The target is an N-acetyltransferase from Deinococcus: MLRIPMKVRLQSSPAPEHPLKRPFQTEDLPALADLMFAAYQGTTDFQPGSTLEDALEQIEKTIQGEYGQFLPQASFVLDDDGLLISATLITFWKPFQAPLLAFTMTAPEFKGQGLAALLLKASMNRLYHEGYNQLSLLVTDGNTPAQRLYQRLGFKTFEPAEP

The starting design is a 76-residue minibinder: MKKNPFGFSWFDALYIFEKMEDRAQAGLDPTSSPELGVDFKGASPEEMMRQFVLFQERYFSLSDEERLRLYEEVNR

The two are predicted to dock like this:
Amino acid sequence: MLRIPMKVRLQSSPAPEHPLKRPFQTEDLPALADLMFAAYQGTTDFQPGSTLEDALEQIEKTIQGEYGQFLPQASFVLDDDGLLISATLITFWKPFQAPLLAFTMTAPEFKGQGLAALLLKASMNRLYHEGYNQLSLLVTDGNTPAQRLYQRLGFKTFEPAEP
Amino acid sequence: MKKNPFGFSWFDALYIFEKMEDRAQAGLDPTSSPELGVDFKGASPEEMMRQFVLFQERYFSLSDEERLRLYEEVNR
Repeated sequence: MLRIPMKVRLQSSPAPEHPLKRPFQTEDLPALADLMFAAYQGTTDFQPGSTLEDALEQIEKTIQGEYGQFLPQASFVLDDDGLLISATLITFWKPFQAPLLAFTMTAPEFKGQGLAALLLKASMNRLYHEGYNQLSLLVTDGNTPAQRLYQRLGFKTFEPAEP
Repeated sequence: MKKNPFGFSWFDALYIFEKMEDRAQAGLDPTSSPELGVDFKGASPEEMMRQFVLFQERYFSLSDEERLRLYEEVNR
């Protein structure tokens, strides 16, 4: 299924606050795999027969830089006493010369509370503070809820340069 | 080669595309498969976004065997 590029120009904004919010830590890998496995159940991105170990492998690949250099300082989680309920994972992907939102995940029982937007704003605020000018992402064509979320945060669909 | 199980096979496309750019920056051809239609020389970030969109479509039209050969090629 094809992905549509979107990007936003970063600008100064208040850092959002949440008592459970913290930056990514390497110890998060197993809990991030749990979150990924739970968050994708019943979605169009879920492949039947997928396992928790498959999710762990995907998280490991992301952290190891297979999808661009991982930026742990710009990646955030909501940590409820060791249970991760939401996460944003940011990489720097050389072909775009920009940070890329690799994953945004929220546990199903916590969806609809603005948690993905909160963490993405935290990532955007941190990236701006570090001198980055934009954030890019690739959203599944037809994922209207995600596209609306990104549009509310100022992301615009990329339009190719005219010849 | 094991397919990405979470419907994230576009992450494989990200990996391959960056490896092709790495090869071009090292003075190699990005790939021997001309139907993929990539041109990294002098490309702006916006042009690279356009090329990635086109690359996705062509990449997902390949057979599993063709994708495996491409993966092996870009890792040589």

The target site includes hydrophobic strand residues (Trp93, Leu100, Phe103, Leu138), a helical turn from Lys94 to Phe96, and a loop bearing Glu66 and Tyr67. The binder meets the target with an N-terminal loop and two helices. Nothing here is measured: structures and binding outcomes alike come from a model.

Each step mutates the reference, the best design so far, and only improvements carry forward. Mutated residues are the binder's; the partners they touch are the target's.

## Step 1

Problem: Phe8 lies against Met36, Tyr40, Asp45, Gln58 and Phe103, and Glu46 against Phe158. Does binding survive phenylalanine 8 to valine plus glutamate 46 to glutamine intact?

Solution: No, it is predicted to weaken. Gln46 keeps Phe158, while the shorter Val8 has no lasting partner. Neither mutation can be blamed alone.

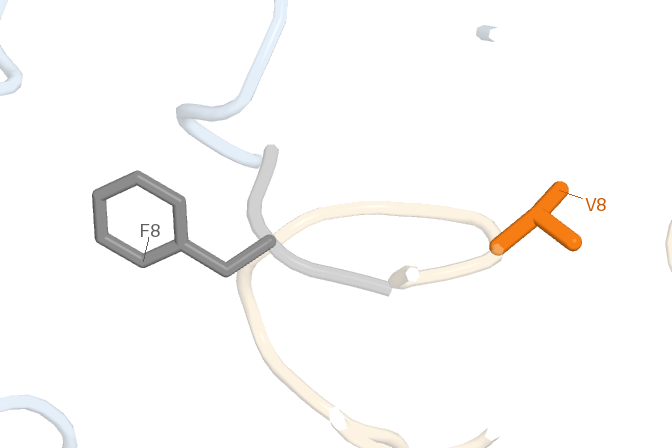
Phenylalanine 8 to valine, with the old binder overlaid on the new pose: old side chain gray, new orange, and no target residue (otherwise blue) near enough to draw. The close-ups each come from a single predicted structure, whose polar contacts are dashed; the text goes by what most predictions agree on, which may be fewer bonds.

## Step 2

Problem: In helix 1, Phe11 touches Tyr67, Ala102 and Phe103; Glu18 touches Trp93, Lys94 and Pro95. Good or bad for binding: phenylalanine 11 to tyrosine with glutamate 18 to arginine?

Solution: Bad, the model says. Tyr11 and Arg18 hydrogen-bond to the backbones of Ala102 and Glu66 respectively, but Arg18 leaves Lys94 and Pro95. Repulsion from Lys94 may contribute.

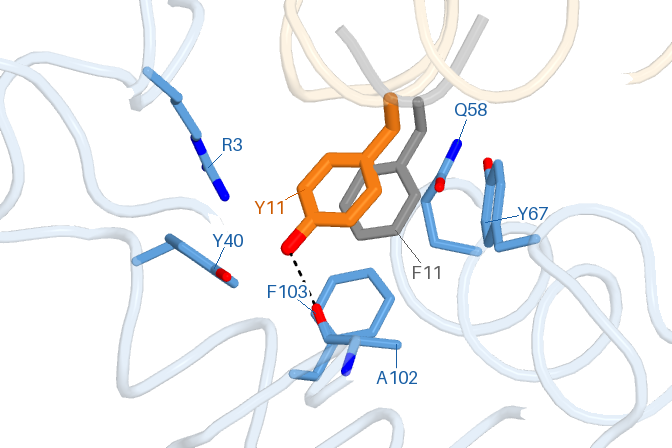
Phenylalanine 11 to tyrosine, with target Arg3, Tyr67, Ala102 and Phe103.

## Step 3

Problem: Loop residue Asn4 hydrogen-bonds to Gln58, and Met48 in helix 2 rests on Pro95. What would you expect from asparagine 4 to histidine with methionine 48 to phenylalanine?

Solution: Expect much weaker binding. His4 only grazes Gln47, Phe48 hardly reaches Pro95, and binder Phe52 loses Phe96. The rigid ring at 48 may disturb nearby packing, though either mutation could be responsible.

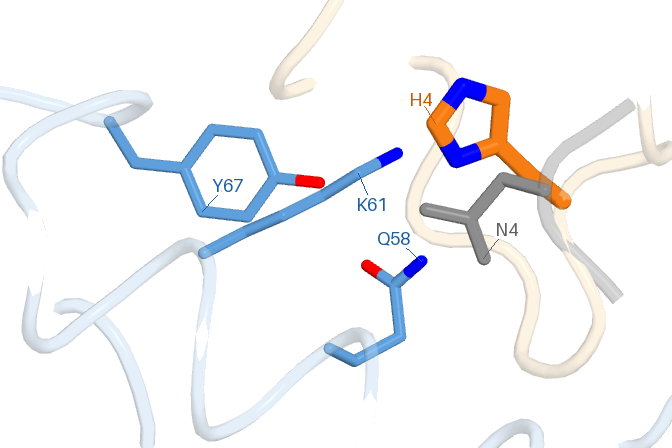
Asparagine 4 to histidine, with target Gln58, Lys61 and Tyr67.

## Step 4

Problem: Phe52 in helix 2 nestles among Trp93, Phe96 and Leu138. Does binding survive phenylalanine 52 to tyrosine intact?

Solution: No, predicted binding weakens sharply, and the binder cannot be placed reliably. This hydrophobic patch probably cannot accommodate the added hydroxyl.

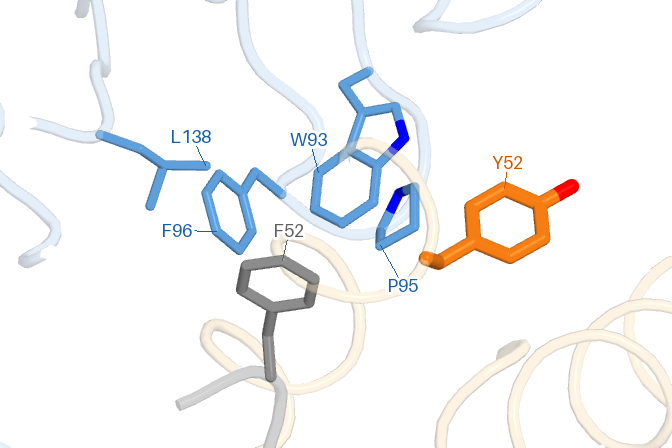
Phenylalanine 52 to tyrosine, overlaid on the earlier pose, with target Trp93, Phe96 and Leu138.

## Step 5

Problem: Trp10 contacts Arg3 and Leu138; Phe11 contacts Tyr67, Ala102 and Phe103. Good or bad for binding: tryptophan 10 to glutamine with phenylalanine 11 to arginine?

Solution: Neither, by prediction. Gln10 makes only glancing contact. Arg11 keeps Tyr67 and Phe103 and hydrogen-bonds to the Ala102 backbone, perhaps offsetting the like charge of nearby target Arg3.

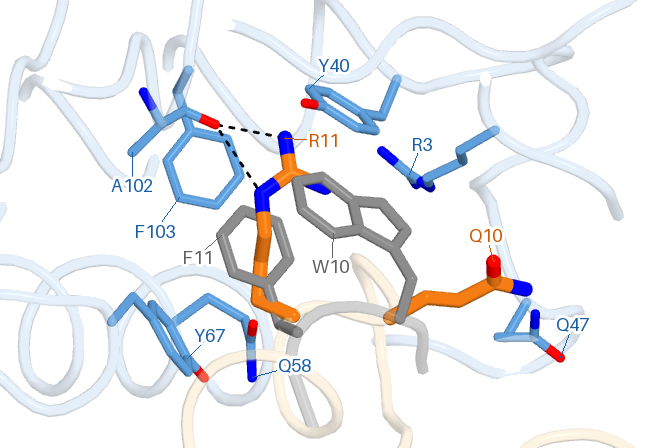
Tryptophan 10 to glutamine and phenylalanine 11 to arginine, with target Arg3, Tyr67, Ala102 and Phe103.

## Step 6

Problem: In the loop, Lys2 forms salt bridges with Asp54 and Glu57, while Phe6 covers a patch including Met36, Phe37, Tyr40 and Phe46. What would you expect from lysine 2 to arginine with phenylalanine 6 to leucine?

Solution: Expect weaker binding, likely. Both new side chains merely brush the target. The lost salt bridges, the lost aromatic packing, or both could explain it.

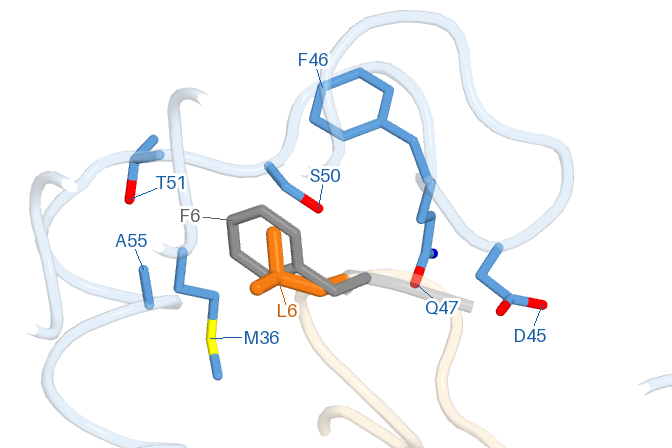
Phenylalanine 6 to leucine, with target Met36, Phe46 and Gln47.

## Step 7

Problem: Glu18 lies along Trp93, Lys94 and Pro95. Does binding survive glutamate 18 to lysine intact?

Solution: No, modelled binding falls steeply. Lys18 retains only Trp93, and the binder's loop contacts shift. As with arginine, positive charge seems unwelcome beside target Lys94.

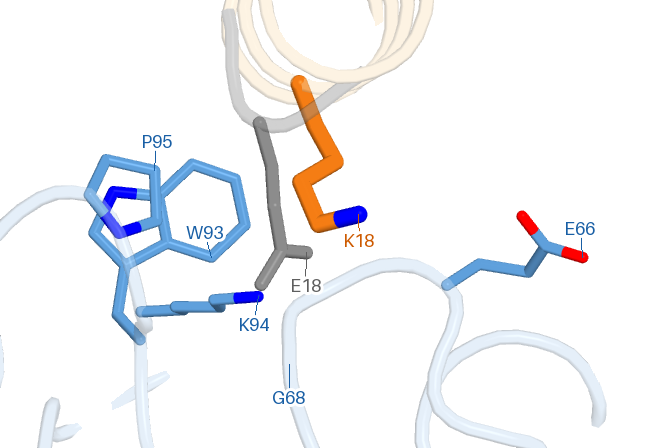
Glutamate 18 to lysine, with target Trp93, Lys94 and Pro95.

## Step 8

Problem: Phe11 meets Tyr67, Ala102 and Phe103; Phe52 meets Trp93, Phe96 and Leu138. Good or bad for binding: phenylalanine 11 to tryptophan with phenylalanine 52 to leucine?

Solution: Neither good nor bad, as computed. Both replacements keep those partners, suggesting that position 52 needs nonpolar bulk more than an aromatic ring.

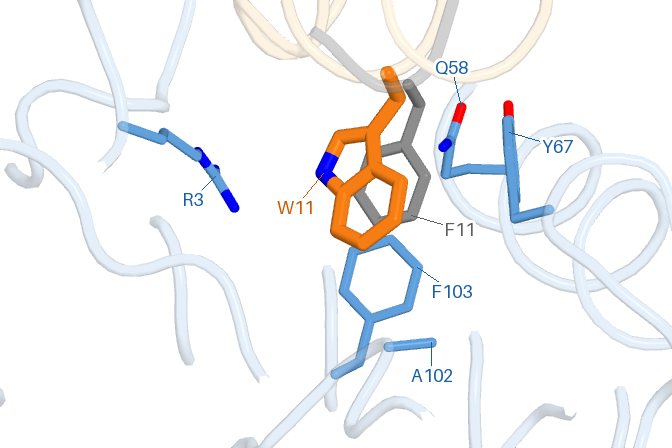
Phenylalanine 11 to tryptophan, with target Tyr67, Ala102 and Phe103.

## Step 9

Problem: Loop residue Phe8 touches Met36, Tyr40, Asp45, Gln58 and Phe103. What would you expect from phenylalanine 8 to tyrosine?

Solution: Expect roughly unchanged binding. Tyr8 holds no stable contact, and binder Asn4 and Pro5 lose their hydrogen bonds. These contacts seem dispensable, so losing Phe8's packing does not by itself explain step 1.

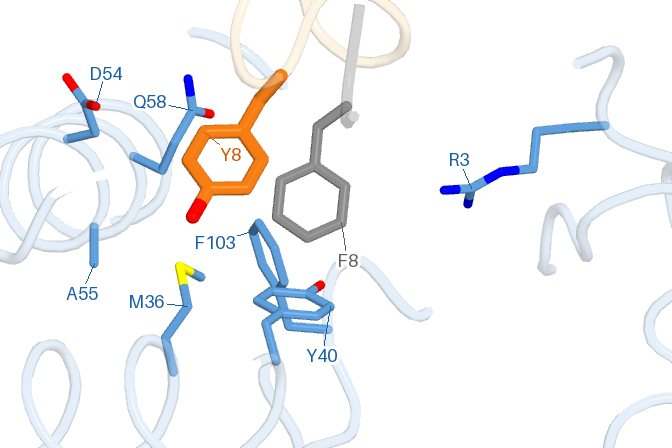
Phenylalanine 8 to tyrosine, with target Met36, Tyr40, Gln58 and Phe103.

## Step 10

Problem: Glu21 in helix 1 leans on Pro95. Does binding survive glutamate 21 to alanine intact?

Solution: Yes, essentially intact in the model. Ala21 has no consistent partner, so the glutamate probably contributes little.

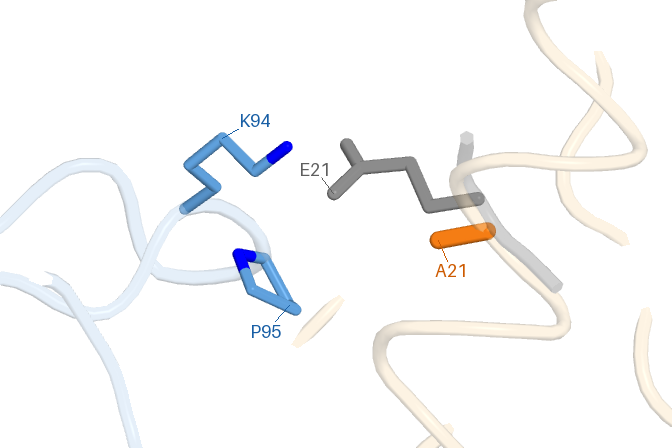
Glutamate 21 to alanine, with target Lys94 and Pro95.

## Step 11

Problem: Binder Pro5 touches Asp54 and makes a backbone hydrogen bond to Ser50; Glu18 touches Trp93, Lys94 and Pro95. Good or bad for binding: proline 5 to asparagine with glutamate 18 to glutamine?

Solution: Neither, the model predicts. Asn5 hydrogen-bonds to Lys61, and Gln18 keeps only Trp93. Lys18 does the same, which points to charge as the trouble in step 7.

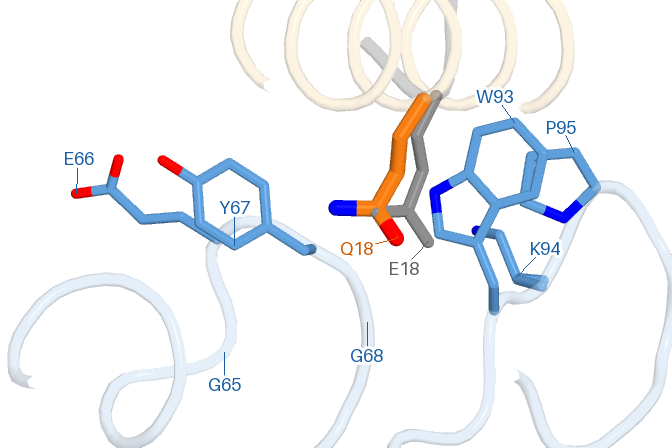
Glutamate 18 to glutamine, with target Glu66, Trp93, Lys94 and Pro95.

## Step 12

Problem: Leu14 in helix 1 sits against Trp93 and Leu138. What would you expect from leucine 14 to methionine?

Solution: Expect stronger binding, probably. Met14 keeps both partners and adds Tyr67 and Leu100; its longer, flexible chain seems to fill the hydrophobic surface better. This design becomes the reference.

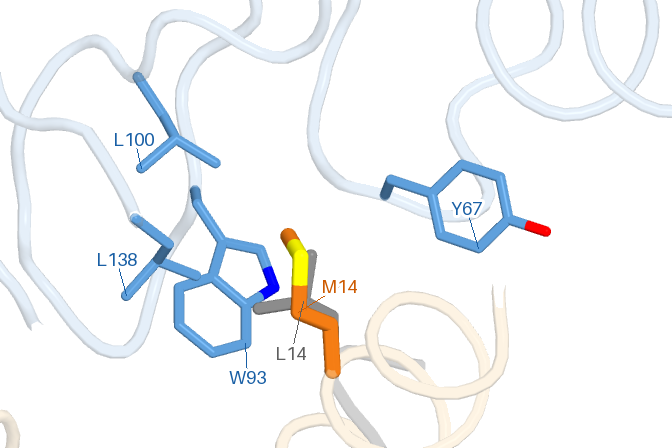
Leucine 14 to methionine, with target Tyr67, Trp93, Leu100 and Leu138.

## Step 13

Problem: In helix 2, Arg50 touches Pro160, and Phe52 touches Trp93, Phe96 and Leu138. Does binding survive arginine 50 to leucine plus phenylalanine 52 to glycine intact?

Solution: No, it is predicted to weaken greatly, and no dependable pose emerges. Glycine removes the nonpolar bulk and may loosen the helix, though Leu50 could share the blame.

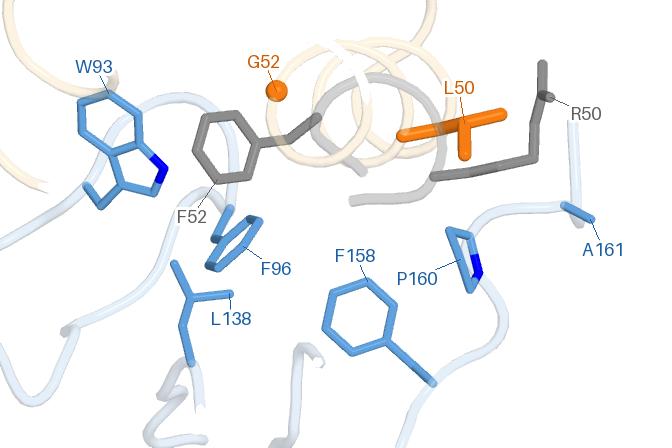
Arginine 50 to leucine and phenylalanine 52 to glycine, with target Trp93, Phe96, Leu138 and Pro160.

## Step 14

Problem: In the current reference, Trp10 touches only Arg3. Good or bad for binding: tryptophan 10 to phenylalanine?

Solution: Neither, as modelled. Phe10 reaches Arg3 and Leu138, while binder Lys2 loses its salt bridge to Asp54, possibly an even trade. The reference stays.

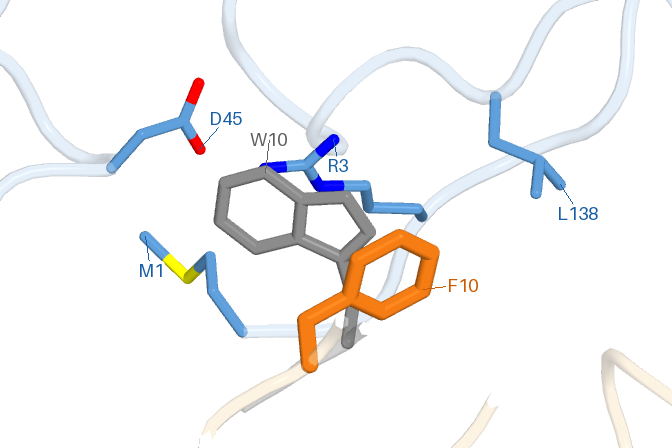
Tryptophan 10 to phenylalanine, with target Arg3 and Leu138.

## Step 15

Problem: Met14 contacts Tyr67, Trp93, Leu100 and Leu138. What would you expect from methionine 14 to glutamate?

Solution: Expect far weaker binding. Glu14 loses Tyr67 and Leu100, and burying a carboxylate against nonpolar side chains is probably costly.

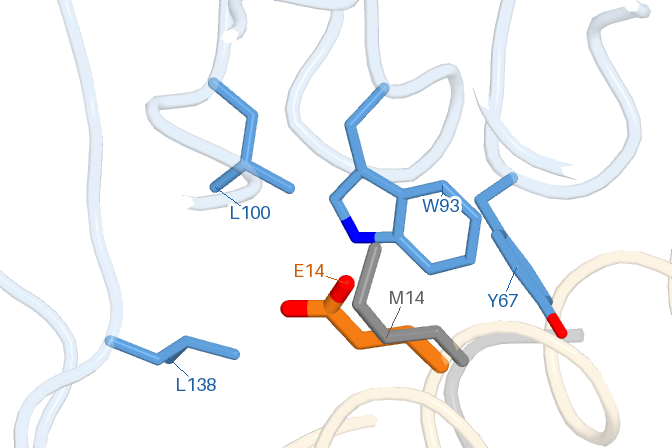
Methionine 14 to glutamate, with target Tyr67, Trp93, Leu100 and Leu138.

## Step 16

Problem: Trp10 rests on Arg3, and Glu21 on Pro95. Does binding survive tryptophan 10 to phenylalanine plus glutamate 21 to tyrosine intact?

Solution: Yes, and it is predicted to improve. Phe10 adds Leu138. Tyr21 lies across Lys94 and Pro95 and hydrogen-bonds to Gln97, while binder Glu18 gains a hydrogen bond to the Lys94 backbone. Since Phe10 alone changes little, Tyr21 probably drives the gain. Both mutations are kept.

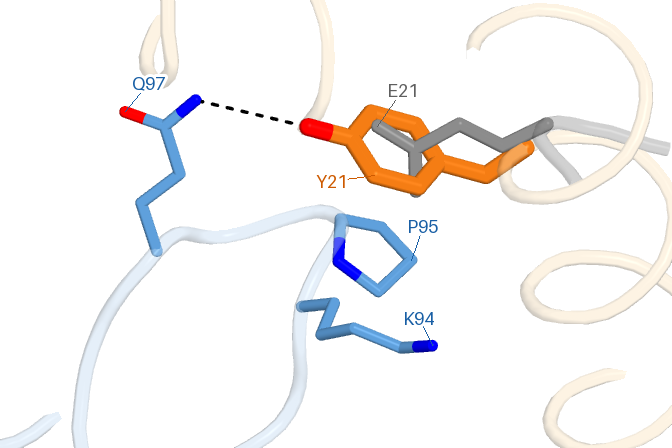
Glutamate 21 to tyrosine, with target Lys94, Pro95 and Gln97.

## What the target wants

The best design combines leucine 14 to methionine, tryptophan 10 to phenylalanine and glutamate 21 to tyrosine. It has a confidently modelled interface and is predicted to bind far better than the start.

Final design: MKKNPFGFSFFDAMYIFEKMYDRAQAGLDPTSSPELGVDFKGASPEEMMRQFVLFQERYFSLSDEERLRLYEEVNR

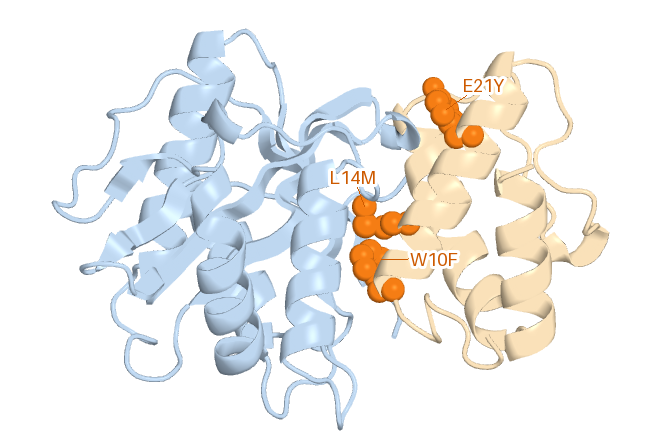
The final complex, with the target pale blue, the binder pale orange and the mutated side chains as orange spheres.

The predictions favor an interface carried by the two helices; the binder's N-terminal loop is absent from the final contacts. At the center, they favor methionine at binder position 14 and a bulky nonpolar residue at 52, both against target Trp93. Positions 10 and 11 appear more tolerant.

Around target Lys94 and Pro95, they favor tyrosine at 21 and glutamate, or possibly glutamine, at 18. Binder Phe17, Asp22, Met49 and Gln56 supply further packing and polar contacts, though none is varied here.

They disfavor a buried charge at 14, a positive charge at 18, and tyrosine or probably glycine at 52. The paired mutations at 4 and 48, 2 and 6, and 8 and 46 also fare poorly in the model, with no single culprit established.